# Interface substitutions in a nanobody designed against YqfC

The target is the clostridial sporulation protein YqfC, or possibly one domain of it. Its site combines two loop segments with the adjoining strands, placing hydrophobic isoleucines and accessible backbone among positively charged arginines. All structures and binding outcomes described here come from computation, not from experiment.

Target sequence: MNLNQHSKNVQQKIAHYLDIPKEIILDLPKITLIGDIQLYIENHRGIIEYTSEKIRIAIAIGELEIGGEKLVIRNITREEMYLDGHIKSVQFNR

Starting nanobody sequence: QVQLVESGGGLVQPGRSLRLSCAASGYNLSDQPVAWYRQAPGKQRELVASILDDDFKNYADSVKGRFTISRDNGKNTVYLQMNSLKPEDTAVYYCNVPVPQYWGQGTQVTVSS

Structure prediction before any mutation:
């Protein structure tokens, strides 16, 4: 089972449990933090702002703002983004 | 080897338009994230616009509604259409592929007031 398939199975269970329409849940960003050093995101909509202290990422529900130090985007494709550094904050803005 | 070559800069009056081009060689821009940055004298380089694909384009707050990023895969080229130019838009504009990281040499845009 790949990570994308596992993530979709979990999303469907959450949607059922919380009584949220499945199509809304499937379009939401899926964000994985490994401590305060790495962030992985699925279903992003691209980069709005990128500095070593702040990364702003477009998502379906607004923006994801990541604050920190030495922030670097290591991989970005249409579906996923992977960054590392010293992450001090993760903030959802509508 | 990979090259990004920007063109289309120049000196223009406020309120006018320019279209910048970023032509790639040795790298296929189709379906790849591409961005435009700018750097004014004495300031840090800032992201101006990014394209993930035709459905997902993003802009800095200062240029939203005036600038449009687009892509022509047949010409392996990304564009920045800059309308309603202001003196504050004066900068060197750079084309960027974020991963693997490639930068062009930049094109100067000067908006005289």
């Amino acid at each position: 089972m790949n990570l994308n398939q596992h993530s979709k199975n979990v999303q469907q269970k959450i949607a059922h449990y919380l009584d949220i329409p499945k199509e809304i849940i499937l379009d939401l960003p899926k964000i994985t933090l490994i401590g305060d050093i790495q962030l992985y995101i699925e279903n992003h909509r691209g980069i709005i702002e990128y500095t070593s202290e702040k990364i702003r990422i477009a998502i379906a529900i607004g923006e994801l703002e990541i604050g920190g130090e030495k922030l670097v985007i290591r991989n970005i494709t249409r579906e996923e983004m992977y960054l590392d550094g010293h992450i001090k904050s993760v903030q959802f803005n509508r | 080897q990979v090259q990004l070559v920007e063109s289309g800069g120049g000196l223009v009056q406020p309120g006018r338009s320019l279209r910048l081009s970023c032509a790639a060689s040795g790298y296929n821009l189709s379906d790849q994230p591409v961005a435009w940055y700018r750097q004014a004298p004495g300031k840090q380089r800032e992201l101006v616009a990014s394209i993930l694909d035709d459905d997902f384009k993003n802009y800095a707050d200062s240029v939203k509604g005036r600038f449009t990023i687009s892509r022509d895969n047949g010409k392996n080229t990304v564009y920045l259409q800059m309308n309603s130019l202001k003196p504050e838009d004066t900068a060197v504009y750079y084309c960027n592929v974020p991963v693997p990281q490639y930068w062009g040499q930049g094109t100067q845009v000067t908006v005289s007031s």

Residues are numbered sequentially along each chain, without an antibody numbering scheme. Substitutions are always in the binder, and each variant is compared with the reference, the best design up to that point.

Initially, binder Ser50 and Asn58 hydrogen-bond to the backbone of target Ile47 and Arg45, respectively, while binder Asp53 and Asp61 form salt bridges with target Arg78 and Arg56. In CDR3, Val99 lies along target residues Ile73 to Ile76.

## 1. Phe56Met

Were the binder to take on Phe56Met, the predicted result would be a large loss of binding. In CDR2, Phe56 rests against target Arg45 and Arg78, and the variant cannot be placed reliably. A flat ring may support these arginines better than flexible methionine does in this background.

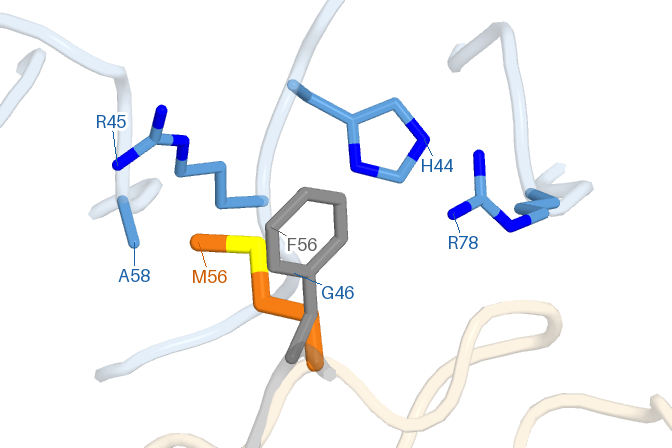
Phe56Met overlaid on the earlier pose near target Arg45 and Arg78, with the old side chain gray, the new one orange and target residues blue. Dashes in these pictures mark polar contacts in a single prediction; the description keeps to bonds found in a majority of the models.

## 2. Leu52Tyr and Phe56Met

Carrying Leu52Tyr and Phe56Met, the binder is predicted to attach less firmly. CDR2 position 52 trades target His44, Arg45 and Arg78 for Ile76, while Met56 keeps both arginine contacts. Binder Leu47 and Asn58 lose their packing against target Ile47. The decline is milder than with Phe56Met alone, suggesting that tyrosine partly compensates.

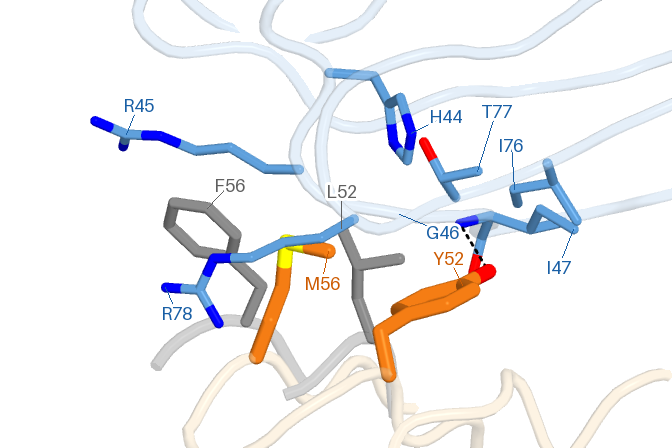
Leu52Tyr and Phe56Met with target His44, Arg45, Ile76 and Arg78.

## 3. Leu52Tyr and Pro98Val

For the variant with Leu52Tyr and Pro98Val, predicted affinity falls steeply. In the reference, Leu52 meets target His44, Arg45 and Arg78, and CDR3 Pro98 meets target Ile76. No dependable complex emerges, so the contacts cannot explain the loss or assign it to either substitution.

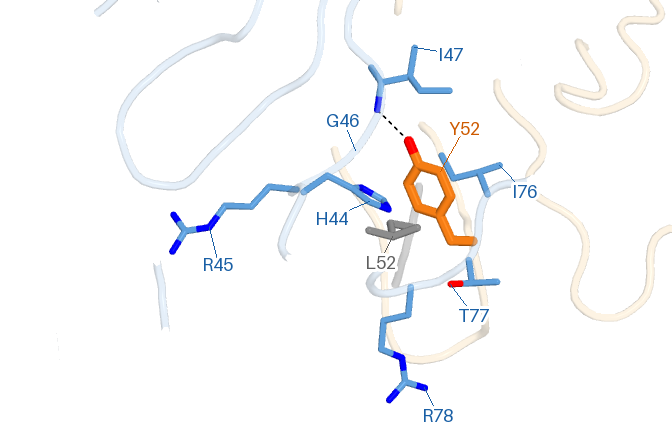
Leu52Tyr with target His44, Arg45, Ile76 and Arg78.

## 4. Pro33Phe and Phe56Met

When Pro33Phe and Phe56Met are introduced, the modelled complex is tighter. In CDR1, proline touches only target Ile76, whereas phenylalanine also reaches Gly46 and Ile47. Met56 lies against target His44, Arg45 and Gly46, and binder Leu52 retains only target Arg78. Because Phe56Met alone fares badly, Phe33 makes the difference here, probably by bridging the two sides of the site. This variant becomes the reference.

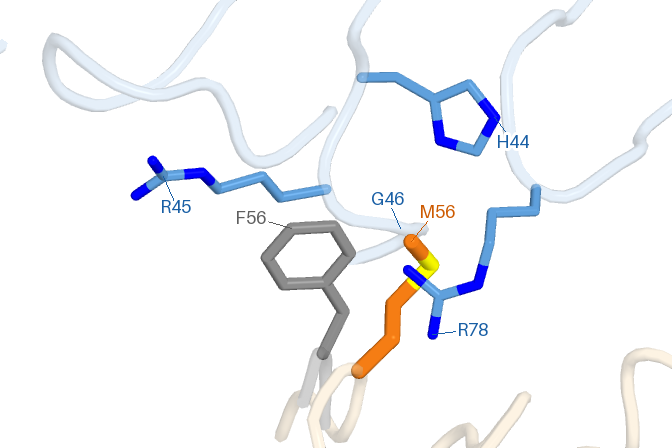
Phe56Met with target His44, Arg45, Gly46 and Arg78.

## 5. Met56Glu and Asn58His

Should Met56Glu and Asn58His be made, recognition of the target is expected to deteriorate sharply. The substitutions remove the methionine covering target His44 to Gly46 and the CDR2 asparagine bonded to the Arg45 backbone. The variant has no credible placement, and either change could be responsible.

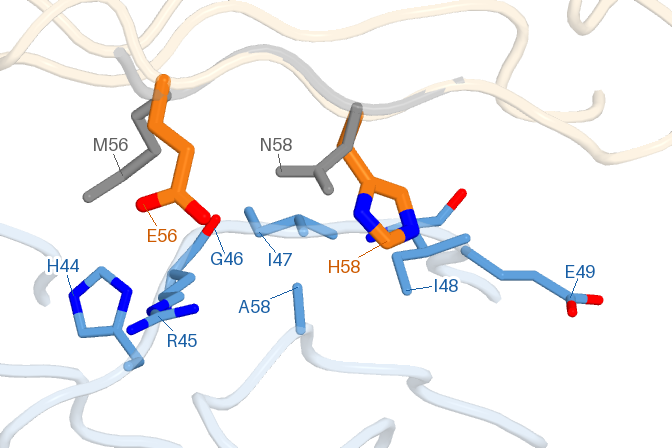
Met56Glu and Asn58His overlaid on the earlier pose near target His44 to Ile48.

## 6. Asn58Lys

Were the binder to take on Asn58Lys, the computed result would be a major loss of binding. Lysine retains target Ile47 and Ile48 and also brushes Arg45, Gly46 and Ala58, but the backbone hydrogen bond disappears. Broader contact apparently cannot replace that bond, and a positive charge may be unwelcome near the target's arginines.

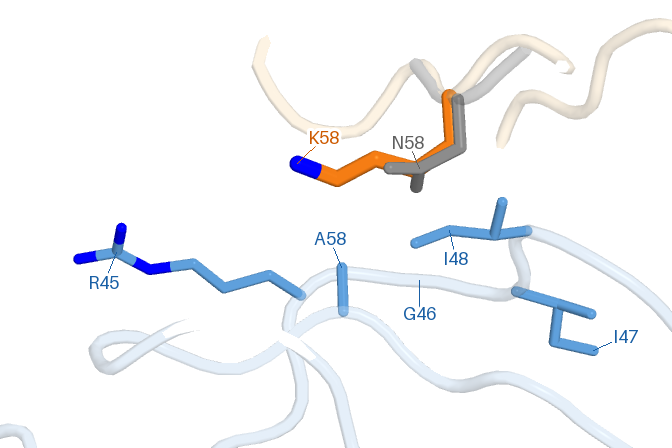
Asn58Lys with target Arg45, Gly46, Ile47, Ile48 and Ala58.

## 7. Phe33Arg

Carrying Phe33Arg, the binder is predicted to attach far less firmly. Phe33 occupies a largely nonpolar patch formed by target Gly46, Ile47 and Ile76, and the arginine variant finds no reliable position. Burying a positive charge there, close to target Arg78, is probably costly.

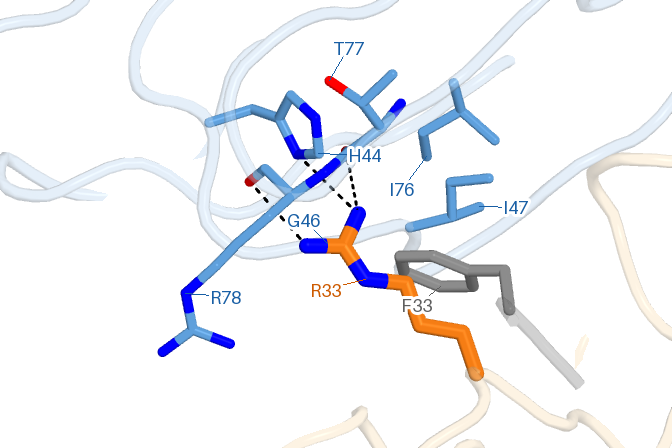
Phe33Arg with target Gly46, Ile47, Ile76 and Arg78.

## 8. Leu52Tyr

For the Leu52Tyr variant, predicted affinity rises. Both side chains contact target Arg78, but an aromatic ring may offer the arginine a better face to lie against. Binder Phe33 also gains target Thr77. Tyr52 joins Phe33 and Met56 in the new reference.

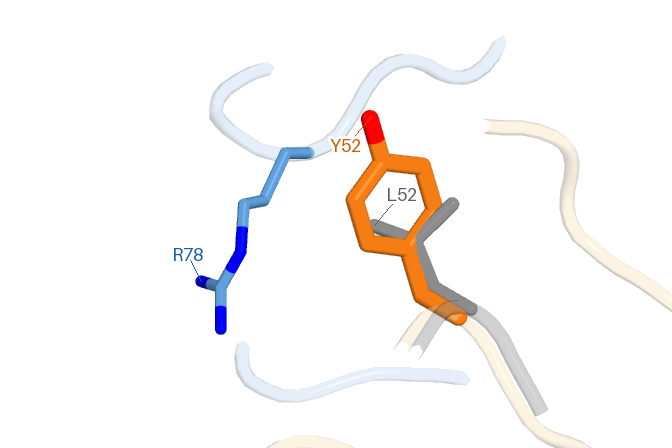
Leu52Tyr with target Arg78.

## 9. Phe33Trp

When Phe33Trp is introduced, the modelled complex is weaker. Phe33 now sits against target His44, Ile76 and Thr77. Tryptophan adds target Arg45 and Gly46 and hydrogen-bonds to the Thr77 backbone. However, binder Ser50 loses its bond to target Ile47, and Met56 and Asn58 lose some packing. The larger ring seems to gain contacts at its neighbours' expense.

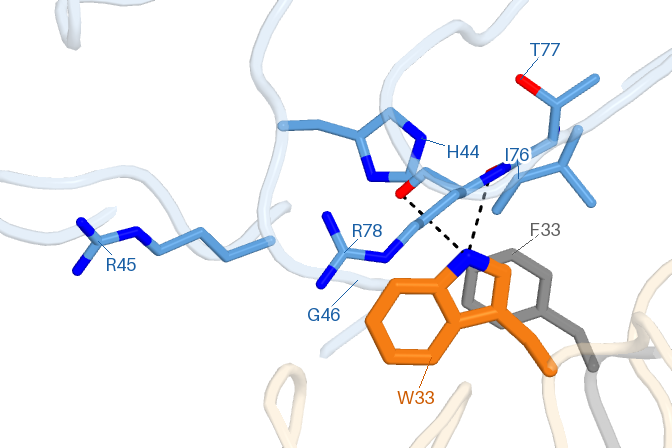
Phe33Trp with target His44, Arg45, Gly46, Ile76 and Thr77.

## 10. Tyr52His and Asp55Ser

Should Tyr52His and Asp55Ser be made, recognition is expected to continue essentially unaltered. Histidine keeps the contact with target Arg78, which CDR2 position 55 only grazes in either form. Binder Phe33 gains target Arg78, and framework Leu47 gains target Ile47 and Ile48. A smaller ring may suffice at 52, although the two effects are not separated. The reference is retained.

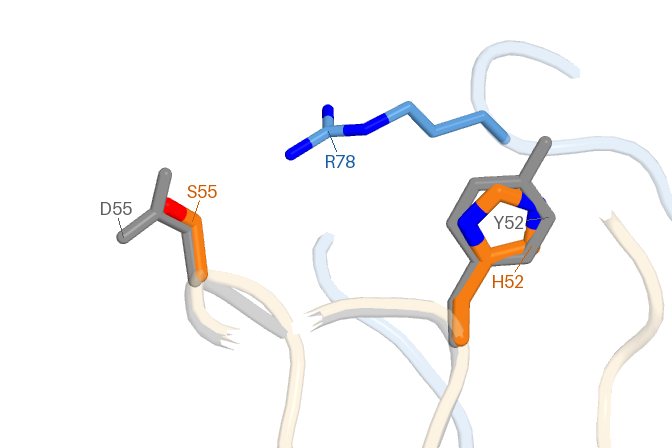
Tyr52His and Asp55Ser with target Arg78.

## 11. Pro98Val

Were the binder to take on Pro98Val, the predicted result would be improved binding. In this reference, Pro98 has no persistent target contact. Valine reaches target Ile47 and Tyr50, a surface suited to a small hydrophobic side chain, and binder Phe33 gains target Arg78. Val98 is carried forward. Tyr52 and Val98 fare badly together in variant 3, so their benefit appears to depend on the Phe33/Met56 background.

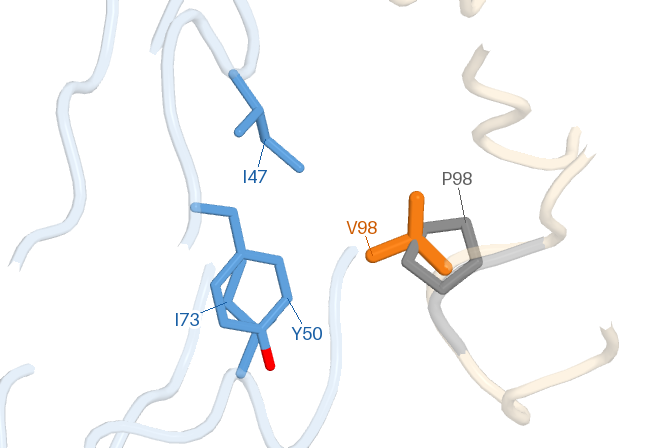
Pro98Val with target Ile47, Tyr50 and Ile73.

## 12. Phe33Gly and Asn58Lys

Carrying Phe33Gly and Asn58Lys, the binder is predicted to attach much less firmly. Glycine removes the ring touching target His44, Ile76, Thr77 and Arg78, while lysine replaces the partner of the Arg45 backbone. No trustworthy complex is obtained. Asn58Lys is already damaging alone, so glycine's share is unknown.

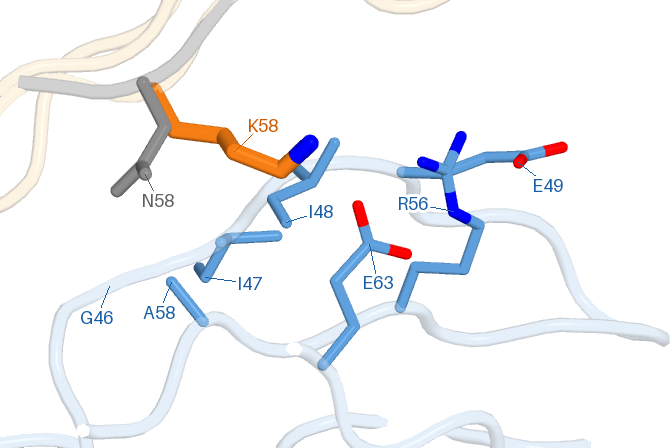
Asn58Lys overlaid on the earlier pose near target Ile47, Ile48, Arg56 and Ala58.

## 13. Met56Gly

For the Met56Gly variant, computed affinity falls sharply. Methionine covers target Arg45, Gly46 and Arg78, whereas glycine scarcely reaches Arg78. The binder shifts, and its Phe33 exchanges target His44, Thr77 and Arg78 for Ile47. The side chain at 56 thus appears to help seat the whole interface.

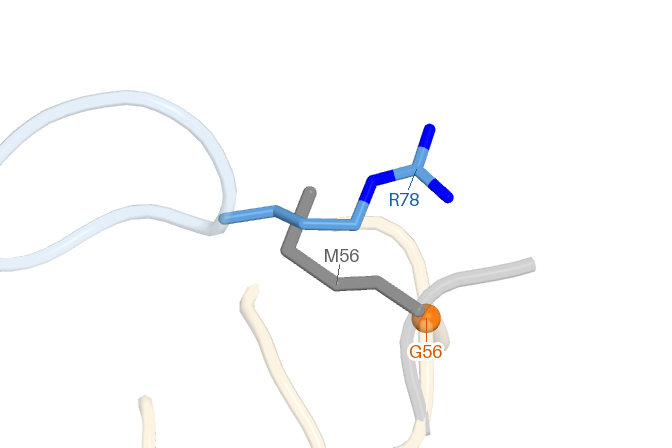
Met56Gly near target Arg78, with the earlier binder overlaid on the new pose.

## 14. Met56Trp

When Met56Trp is introduced, the complex is predicted to be far weaker. The variant's placement is too uncertain to show what replaces methionine's contacts with target Arg45, Gly46 and Arg78. A rigid double ring may be too bulky for this space.

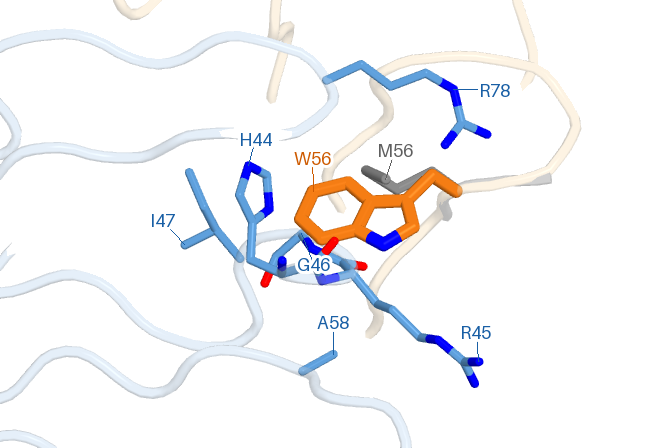
Met56Trp overlaid on the earlier pose near target Arg45, Gly46 and Arg78.

## 15. Phe33Ile

Should Phe33Ile be made, recognition is expected to deteriorate severely. No convincing binding geometry is found. Isoleucine is hydrophobic but short and branched, and probably cannot span target His44 and Ile76 to Arg78 as the flat ring does.

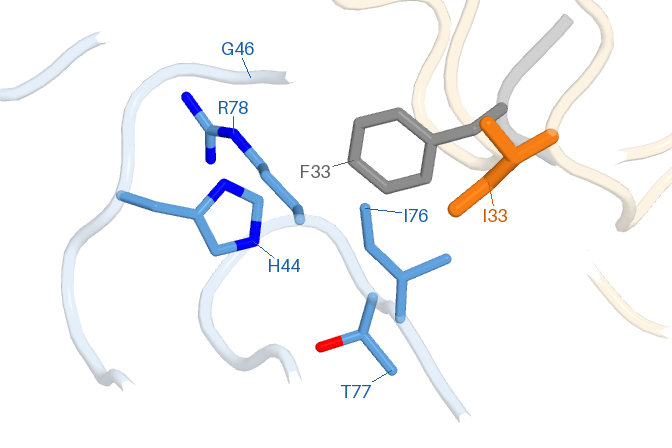
Phe33Ile with target His44, Ile76, Thr77 and Arg78.

## 16. Ser50Gly

Were the binder to take on Ser50Gly, the modelled result would be a large loss of binding. CDR2 position 50 loses its hydrogen bond to the target Ile47 backbone and makes no lasting contact. The binder shifts so that Tyr52 bonds to that backbone instead, while Phe33 leaves target His44, Thr77 and Arg78. The small serine hydroxyl seems to hold the binder in register.

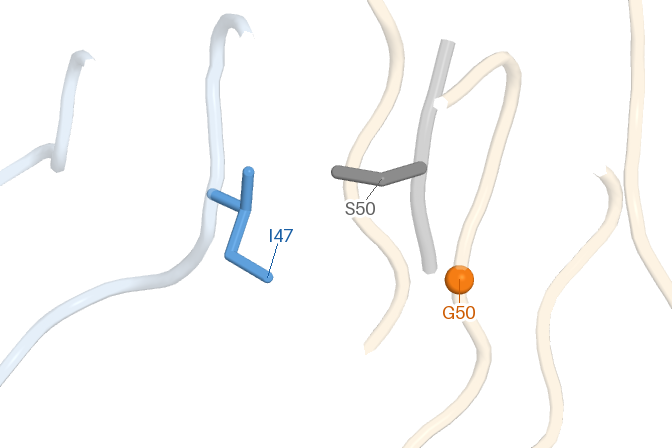
Ser50Gly with target Ile47.

## 17. Phe33Met

Carrying Phe33Met, the binder is predicted to attach far less firmly. Methionine keeps target Ile76 and picks up Ile47, but gives up His44, Thr77 and Arg78. As with isoleucine, hydrophobicity without an aromatic face appears insufficient.

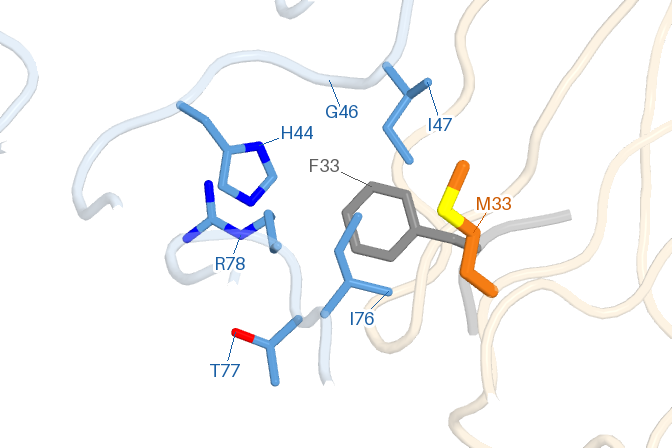
Phe33Met with target His44, Ile47, Ile76, Thr77 and Arg78.

## 18. Tyr52Trp

For the Tyr52Trp variant, predicted affinity drops steeply. Tyrosine lies against target Arg78, while the tryptophan variant cannot be positioned with confidence. Since tyrosine and histidine are both accommodated, excess bulk is a plausible cause.

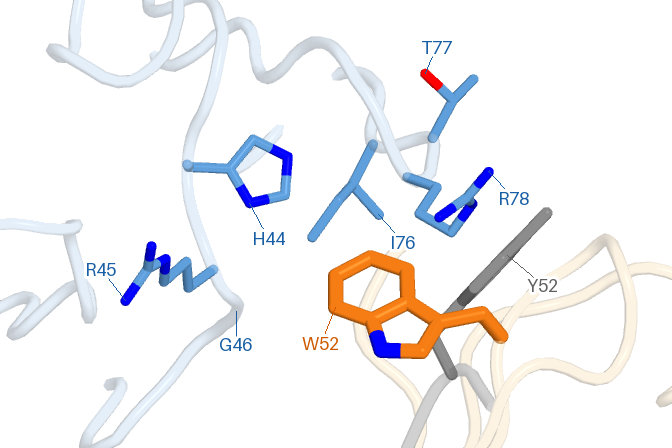
Tyr52Trp with target His44, Arg45, Ile76 and Arg78.

## 19. Phe33Asp and Tyr52Gln

When Phe33Asp and Tyr52Gln are introduced, the modelled complex is much weaker. The binder adopts a different orientation, in which Asp33 keeps none of the ring's contacts and Gln52 leaves target Arg78 to bond with the Ile47 backbone. Polar groups apparently cannot replace both rings, even near arginines, though their separate effects are unresolved.

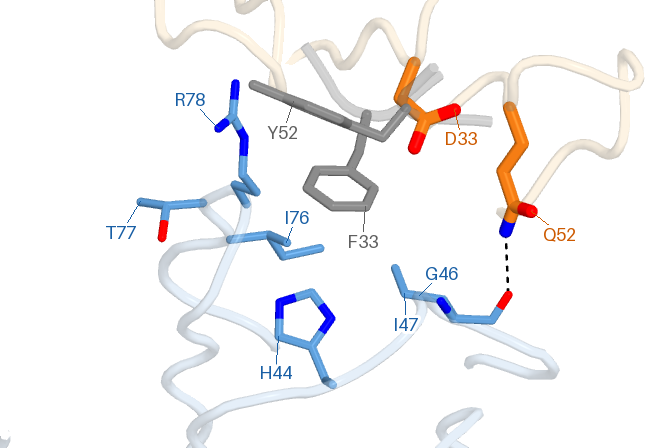
Phe33Asp and Tyr52Gln with target His44, Ile47, Ile76 and Arg78.

## The resulting design

The best design is variant 11, carrying Pro33Phe, Leu52Tyr, Phe56Met and Pro98Val. Its interface is modelled with confidence, and it is predicted to bind far better than the starting nanobody.

Final sequence: QVQLVESGGGLVQPGRSLRLSCAASGYNLSDQFVAWYRQAPGKQRELVASIYDDDMKNYADSVKGRFTISRDNGKNTVYLQMNSLKPEDTAVYYCNVVVPQYWGQGTQVTVSS

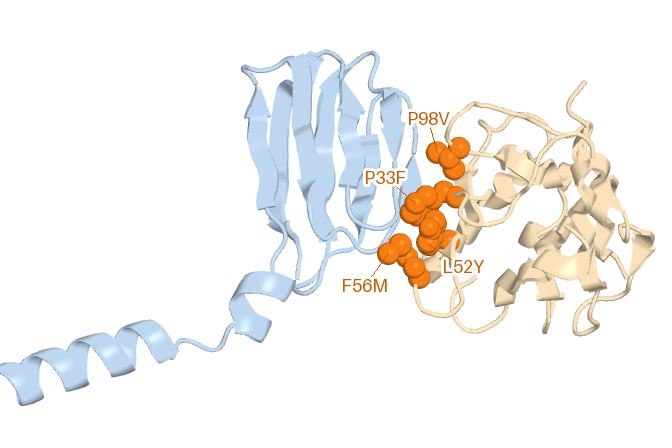
The final complex, with the target pale blue, the binder pale orange and side chains differing from the start as orange spheres.

## What the target wants from a binder

The predictions favor phenylalanine at binder position 33, spanning target His44 and Ile76 to Arg78. Alongside it, they favor a single aromatic ring at 52 against target Arg78, methionine at 56 over target Arg45 and Gly46, and valine at 98 against target Ile47 and Tyr50. These preferences are interdependent, since the last three substitutions help only in designs that contain Phe33.

The predictions also favor keeping the short polar Ser50 and Asn58, which bond to the target backbone. Binder Asp53, Asp61 and Val99 retain their salt bridges or strand contacts in the final model, but no variant tests them.

The changes to avoid, on these predictions, are tryptophan at 33, 52 or 56, nonaromatic side chains at 33, positive charge at 33 or 58, and glycine at 50 or 56. Added contacts do not appear to compensate for losing a hydrogen bond from Ser50 or Asn58.